Client: The target is YcfA-like protein: MSKLSICDSKTMIKILMLLGFKELRQKGSHKFFINDKGLTTVIPVHNEDLTRGLIRKILKDINITIDEYEKLKKSI

The starting antibody Fv, numbered sequentially along each chain, is: VH: QVQLVQSGAEVKKPGSSVKVSCKASGGTFNKYIVSWVRQAPGQGLEYLGEVIPRYGETNYNKKFKGRVTITADKSTSTAYMELSSLRSEDTAVYYCARENFFGRDLPELELYWGQGTMVTVSS VL: DVVMTQSPLSLPVTLGQPASISCRSSQSLSSSSSNNNLNWFQQRPGQSPRRLIYKGTNRDSGVPDRFSGSGSGTDFTLKISRVEAEDVGVYYCMQVGTDYDTFGQGTKLEIK

A model of the two together, with the target as the first chain:
């Protein structure tokens, strides 16, 4: 069972793009993403690292496991 | 259809705090943003900040330097904006606005506004 | 901070004539080729604000097609093709493309 590693918003956006998500819109400091299946999630628009709590909620939104996330993160 | 009802007008002294509530009725979707905007008498609109209750994510206008705290209680569908260390220039109508974000084929951009809450800061 | 500058600040217009409001940002608001992080709002006297345009060009639900938004980068325009009496109010641009939202100063549209 992989330990959840932290990433920044740029890295998470790249992961979303690899998974077929497109930017839907922005509001304030947050960007909204959607894929063909209608899954949606939110990424803060800043250069700081995302909290582990937020990353877990994003992974739940996009329906991927921590192991899948760690593999995708390495591929970038 | 979502309706936003804000708490009533307040008169405050300089240096005190105010907490304005914004209660949503109707709608059960859990992916939404609540934003706070104010308007001083005869002046333009000014963004204070926002909260995304699902994620606990907030964002604040730096002008307020931590005087603004925005929270949400999902169980009561109520958002709150607290402004501390009040000054006379904080006299304004405070509006909440709620925007749902949805998947495709939904009216994702419907933006609902509260009626406004007048906050008067005077000696 | 992103500064939003509107022009003109006061706009008297004859009924049935076009109106044009300019909004300039201190930073580019274009994120991807199709997304402009700029909204337009209308506030009628005594009312809460109402969004007219999102993403620079898209009309919000229930907004008449005489309203249109255009522009990209740092320069944006709201146009009203034929002003009606109900269009009286103050119009604001707002950027959503950086740290936090910022509004322009507002443009007061009046019937002369």
């Amino acid at each position: 069972m992989s330990k959840l590693s932290i990433c920044d918003s740029k890295t998470m956006i790249k992961i979303l793009m690899l998974l077929g998500f497109k930017e839907l819109r922005q509001k304030g400091s947050h960007k909204f993403f959607i894929n063909d299946k209608g899954l949606t999630t939110v990424i803060p628009v800043h250069n700081e690292d995302l909290t582990r709590g937020l990353i877990r909620k994003i992974l739940k939104d996009i329906n991927i496991t921590i192991d899948e996330y760690e593999k995708l993160k390495k591929s970038i | 259809q979502v309706q936003l009802v804000q708490s009533g007008a307040e008169v405050k002294k300089p240096g005190s705090s105010v907490k304005v509530s914004c209660k949503a009725s109707g709608g059960t979707f859990n992916k939404y943003i609540v934003s706070w905007v104010r308007q001083a008498p005869g002046q333009g609109l000014e963004y204070l900040g926002e909260v995304i209750p699902r994620y606990g994510e907030t964002n604040y206008n730096k002008k307020f330097k931590g005087r603004v705290t925005i929270t949400a209680d999902k169980s009561t569908s109520t958002a709150y904006m607290e402004l501390s260390s009040l000054r006379s220039e904080d006299t304004a109508v405070y509006y909440c606005a709620r925007e749902n974000f949805f998947g495709r084929d939904l009216p994702e951009l419907e933006l609902y506004w509260g009626q406004g809450t007048m906050v008067t800061v005077s000696s | 901070d992103v500064v939003m500058t509107q022009s003109p600040l006061s706009l008297p217009v004859t009924l049935g004539q076009p109106a044009s409001i300019s909004c300039r940002s201190s930073q580019s608001l274009s994120s991807s080729s199709s997304n402009n992080n700029l909204n337009w709002f209308q506030q009628r006297p005594g009312q809460s604000p109402r969004r007219l345009i999102y993403k620079g060009t898209n009309r919000d639900s229930g907004v008449p097609d005489r309203f249109s938004g255009s522009g990209s980068g740092t320069d944006f325009t709201l146009k009203i093709s034929r002003v009606e009496a109900e269009d009286v109010g103050v119009y604001y641009c707002m950027q959503v493309g950086t740290d936090y939202d910022t509004f322009g100063q507002g443009t007061k549209l009046e019937i002369k």

Consultant: All structures and binding effects here are inferred by computation, not observed.

Client: What is the net effect on binding of heavy N59Y with heavy F101D?

Consultant: A large predicted loss, so the starting design remains the parent. Heavy N59 hydrogen-bonds to target S29, and heavy F101 rests against target F32 and V42. The variant has no reliable bound structure. Crowding near that serine or placing a charge on the hydrophobic patch could each be responsible.

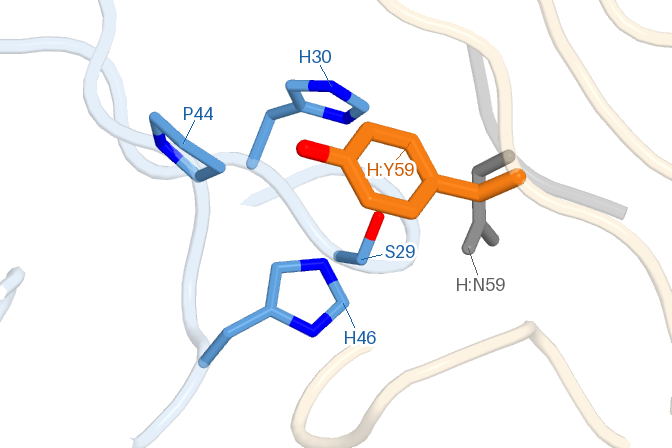
Heavy N59Y, old side chain gray and new orange, with target S29, H30, P44 and H46 in blue. These views use one predicted model apiece and draw its polar contacts as dashes; the text follows the consensus of the predictions, so the two can differ.

Client: Do heavy Y55K and G103Y strengthen or weaken the complex?

Consultant: They are predicted to weaken it greatly. Heavy Y55 lies against target V42, L54, K57 and D61 and hydrogen-bonds to that aspartate, while heavy G103 has no lasting contact. The variant cannot be placed confidently. Lysine may replace the ring poorly beside positive target K57, though either swap could contribute.

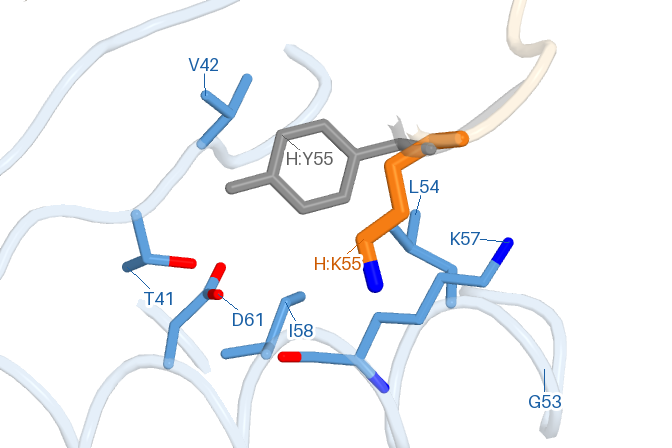
Heavy Y55K, overlaid on the parent's pose, with target V42, L54, K57 and D61.

Client: Is heavy E50N with heavy E99W enhancing, neutral or detrimental?

Consultant: Strongly detrimental to predicted affinity. Heavy E50 forms a salt bridge with target K27 and a hydrogen bond with target H30, while heavy E99 pairs with target R25. No dependable pose emerges, perhaps because two acids facing basic residues disappear together, or because tryptophan is too bulky.

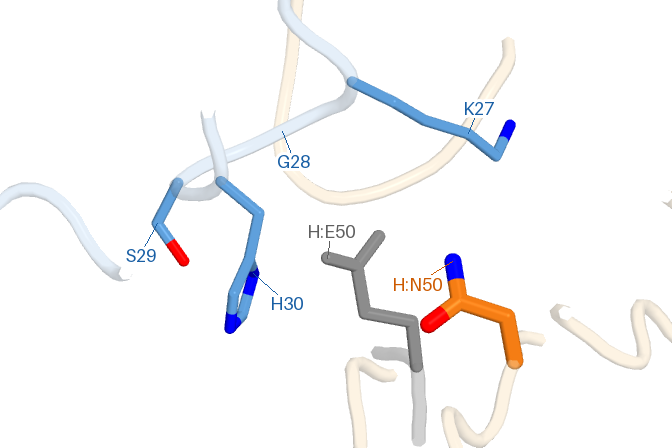
Heavy E50N with target K27, G28, S29 and H30.

Client: True or false: heavy I52L with heavy E57N would favor binding.

Consultant: False; predicted binding is about unchanged, and the parent stays. Heavy I52 touches only target H30, whereas leucine also reaches target F32 and V42. Heavy N57 keeps the glutamate's hydrogen bond to target H30 but loses its contact with target L54. A gain and a loss may cancel.

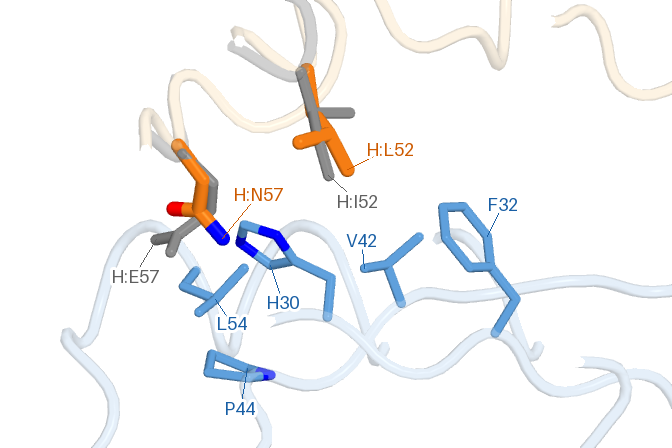
Heavy I52L and E57N with target H30, F32, V42, P44 and L54.

Client: Does heavy Y55L strengthen binding?

Consultant: No, predicted binding gets far weaker, with no convincing pose. This round isolates the tyrosine. Leucine is hydrophobic too, but it cannot make the hydrogen bond to target D61, and it probably covers less of target V42, L54 and K57 than the ring does.

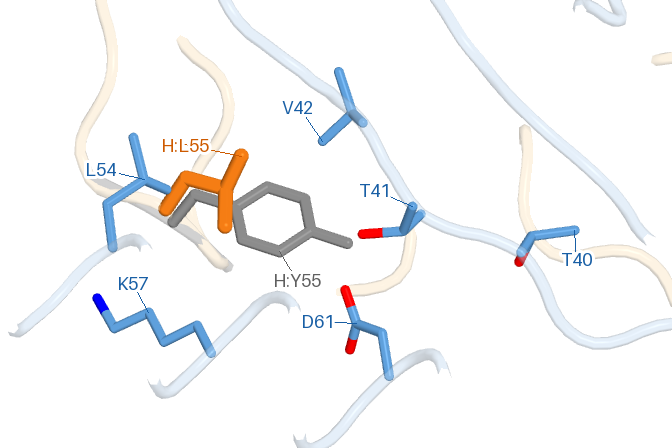
Heavy Y55L with target V42, L54, K57 and D61.

Client: What is the net effect of light S31E?

Consultant: Essentially none is predicted, so the swap is dropped. The serine only grazes target E23, and the glutamate finds no steady partner. Elsewhere, light D101 loses its hydrogen bond to target G28, while light R51 is no longer near the like charge of target R25.

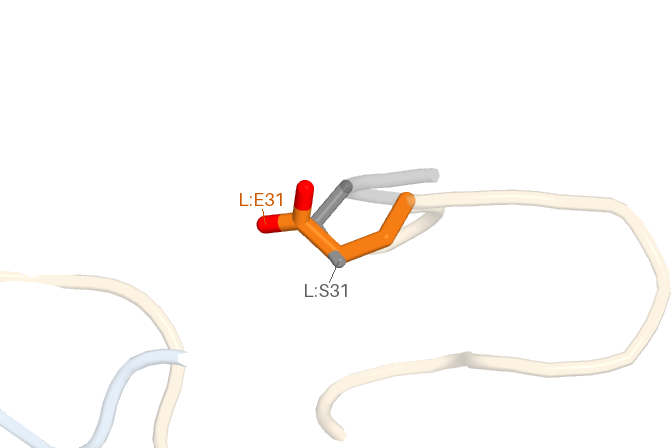
Light S31E, with the parent overlaid on the new pose and no target residue close enough to draw.

Client: Do heavy K31R and light D101R strengthen or weaken the complex?

Consultant: They weaken the modelled complex severely, leaving its arrangement uncertain. In the parent, heavy K31 bonds to target T40 and D61, and light D101 pairs with target K27. Reversing the charge opposite that lysine is the likelier problem, although the swaps are not separated.

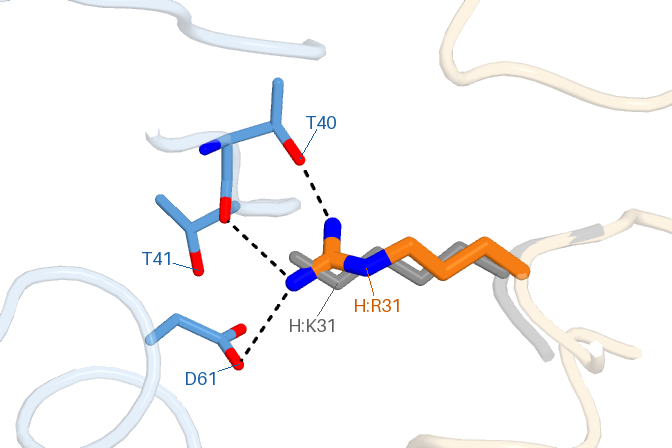
Heavy K31R with target T40, T41 and D61.

Client: How would you classify light G97N with light T98Y?

Consultant: Neutral for predicted affinity, so neither is kept. Light position 97 goes from brushing target Q26 to sharing a backbone hydrogen bond with it. Light Y98, like the threonine, only skims target Q26 and G28, so its larger ring seems to add little.

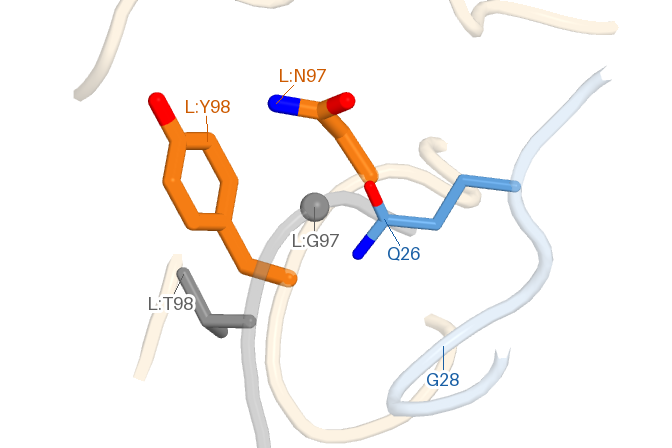
Light G97N and T98Y with target Q26 and G28.

Client: True or false: heavy I52L alone would favor binding.

Consultant: True, as predicted, and this becomes the parent. Leucine again extends contact from target H30 to F32 and V42. It branches farther from the backbone than isoleucine, which may suit this hydrophobic patch. The result suggests that heavy E57N masks the benefit in the paired round.

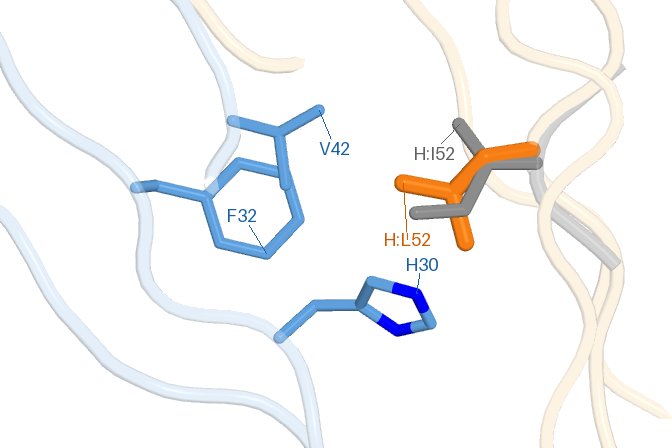
Heavy I52L with target H30, F32 and V42.

Client: Does heavy R54F with light S31D strengthen binding?

Consultant: Yes, predicted binding strengthens, and both swaps carry forward. Heavy R54 pairs with target D61 but sits near positive target K57. Phenylalanine gives up the salt bridge, removes that repulsion and has a backbone hydrogen bond with the lysine. Light D31, unlike the serine, settles against target E23 despite their like charges. Relief of repulsion at heavy 54 is plausible, but neither swap earns sole credit.

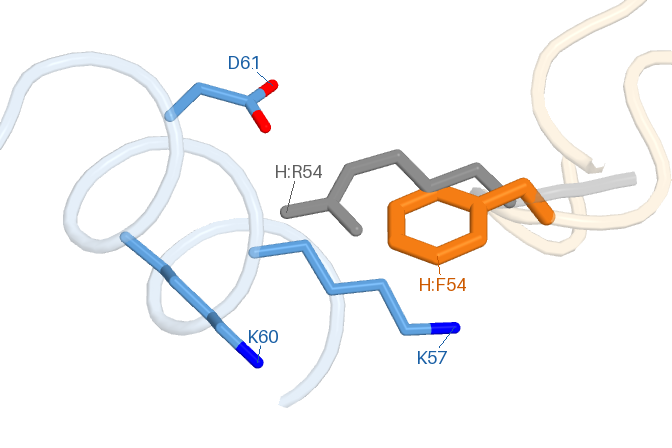
Heavy R54F with target K57, K60 and D61.

Client: What is the net effect of heavy L52Y with light K55T?

Consultant: A predicted loss. Heavy Y52 keeps the leucine's contacts and adds a hydrogen bond to the target K27 backbone, but heavy E50 loses its bond to target H30. Light T55 lacks the lysine's bond to the target L24 backbone. The ring may disturb its neighbors, or threonine may be too short.

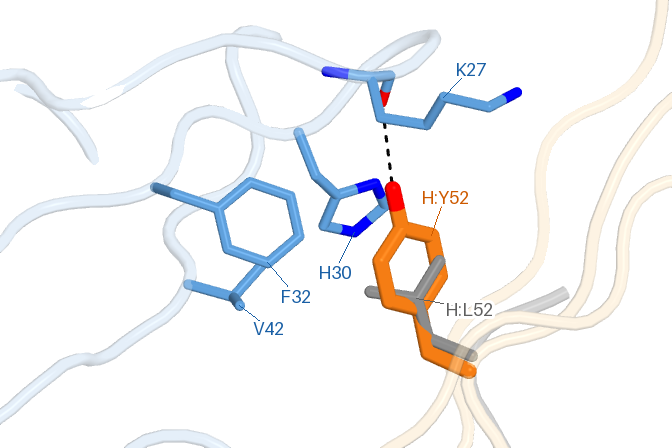
Heavy L52Y with target K27, H30, F32 and V42.

Client: Do heavy F101E and light K55W strengthen or weaken the complex?

Consultant: They are expected to weaken it. Heavy E101 still meets target F32, but sets a charge where two rings meet in the parent. Light W55 leans on target R25 and forfeits the hydrogen bond to target L24. Either change could explain the decline.

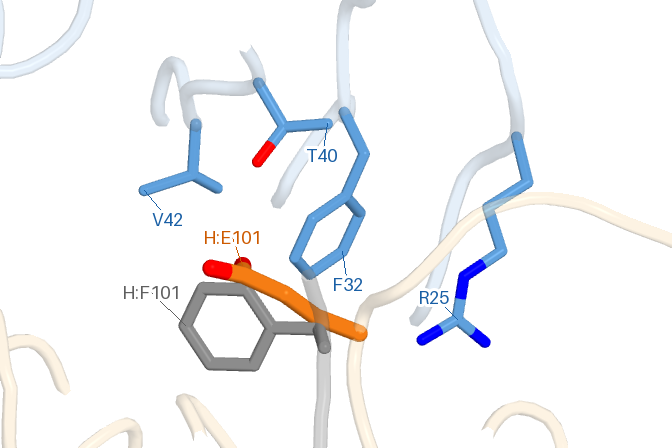
Heavy F101E with target R25, F32, T40 and V42.

Client: Is heavy E50L with heavy G56D enhancing, neutral or detrimental?

Consultant: Enhancing, by prediction, and the pair joins the parent. Heavy L50 stays against target K27 but gives up the salt bridge and the hydrogen bond to target H30. Heavy D56 forms a salt bridge with target K57, where glycine has no steady contact. That new pairing may outweigh the losses, especially as target K27 retains other acidic partners.

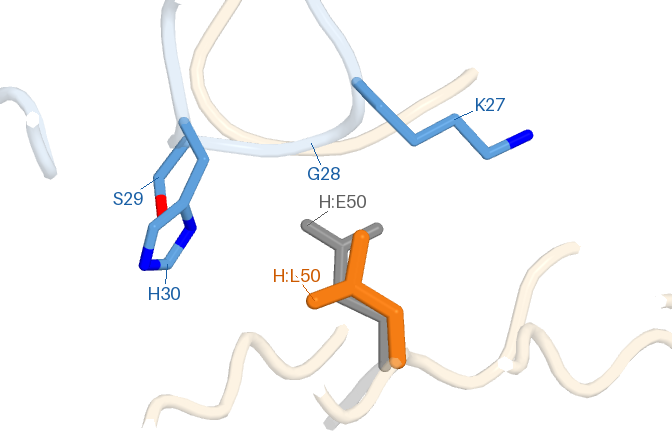
Heavy E50L with target K27, G28, S29 and H30.

Client: True or false: heavy N59M with light T98Q would favor binding.

Consultant: False; it is predicted to disfavor binding strongly. Heavy N59 fits against target G28 and S29 and hydrogen-bonds to the serine, whereas methionine hardly engages that loop. Light Q98 trades a backbone bond with target Q26 for one with target G28, and light residues 31 to 33 lose contacts with target E23. Both rounds replacing heavy N59 fare badly, though neither isolates it.

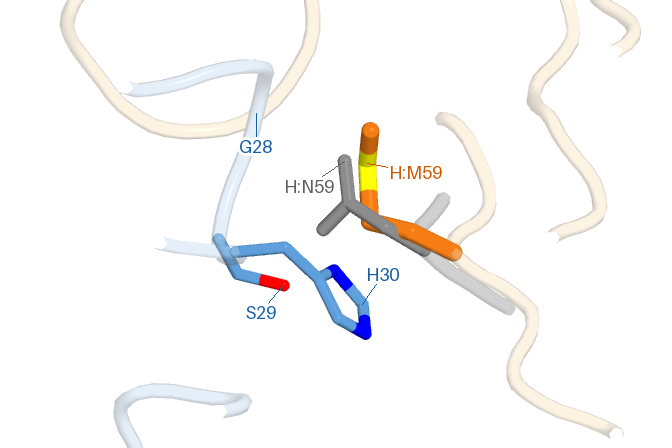
Heavy N59M with target G28, S29 and H30.

Client: Does light T98I with light D101N strengthen binding?

Consultant: No, computed binding gets much weaker. Light N101 loses the aspartate's salt bridge to target K27 and its hydrogen bond to the target G28 backbone. Light I98 loses the backbone bond with target Q26. Alongside the light D101R round, this suggests the negative charge matters, although both rounds include a second swap.

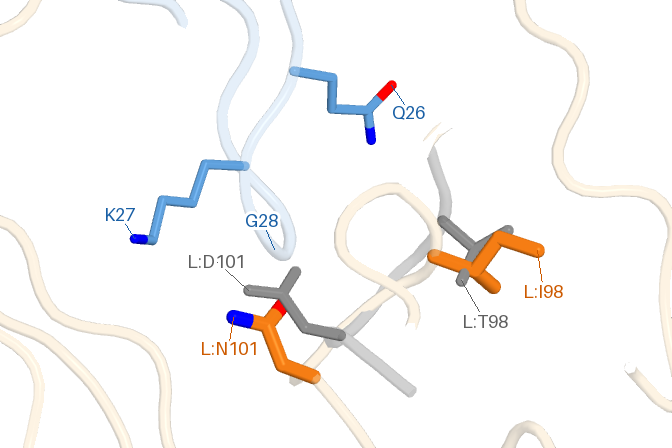
Light T98I and D101N with target Q26, K27 and G28.

Client: What is the net effect of heavy F54E with heavy F101M?

Consultant: No net effect is predicted, so the parent stands. Heavy E54 preserves the backbone bond with target K57, which apparently needs no ring. Heavy M101 still covers target F32 and exchanges target T40 for V42, suggesting that another hydrophobic side chain can serve here.

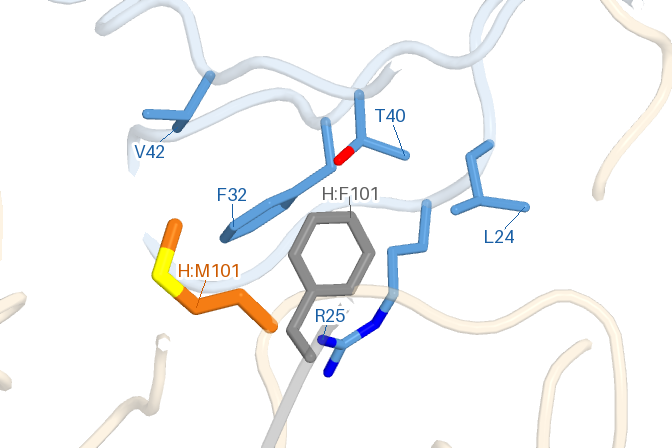
Heavy F101M with target R25, F32, T40 and V42.

Client: Which design is best overall?

Consultant: The one with heavy E50L, I52L, R54F and G56D plus light S31D. It is predicted to bind far better than the start, with a confidently modelled interface: VH: QVQLVQSGAEVKKPGSSVKVSCKASGGTFNKYIVSWVRQAPGQGLEYLGLVLPFYDETNYNKKFKGRVTITADKSTSTAYMELSSLRSEDTAVYYCARENFFGRDLPELELYWGQGTMVTVSS VL: DVVMTQSPLSLPVTLGQPASISCRSSQSLSDSSSNNNLNWFQQRPGQSPRRLIYKGTNRDSGVPDRFSGSGSGTDFTLKISRVEAEDVGVYYCMQVGTDYDTFGQGTKLEIK

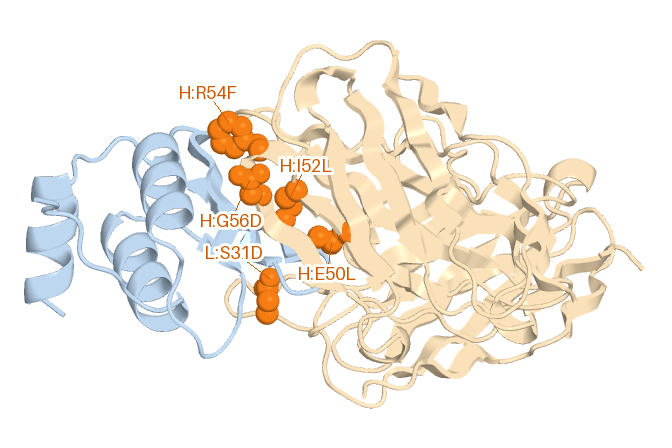
The whole final complex, target pale blue and binder pale orange, with side chains changed from the start as orange spheres.

Client: What does this target want from a binder?

Consultant: The predictions most directly favor tyrosine at heavy 55, against target V42, L54, K57 and D61, and leucine at heavy 52, against target H30 and F32. Paired swaps add more tentative preferences. They favor acids facing the target's basic residues: heavy D56 at target K57, heavy E99 at target R25 and K27, and light D101 at target K27. They also favor a hydrophobic side chain at heavy 101, glutamate at heavy 57, and the hydrogen bonds of heavy N59 and light K55.

They argue against replacing heavy Y55, charging heavy 101, enlarging heavy 59, or neutralizing or reversing light D101. Not every salt bridge appears necessary, since those at heavy 50 and 54 both disappear in rounds that improve predicted binding.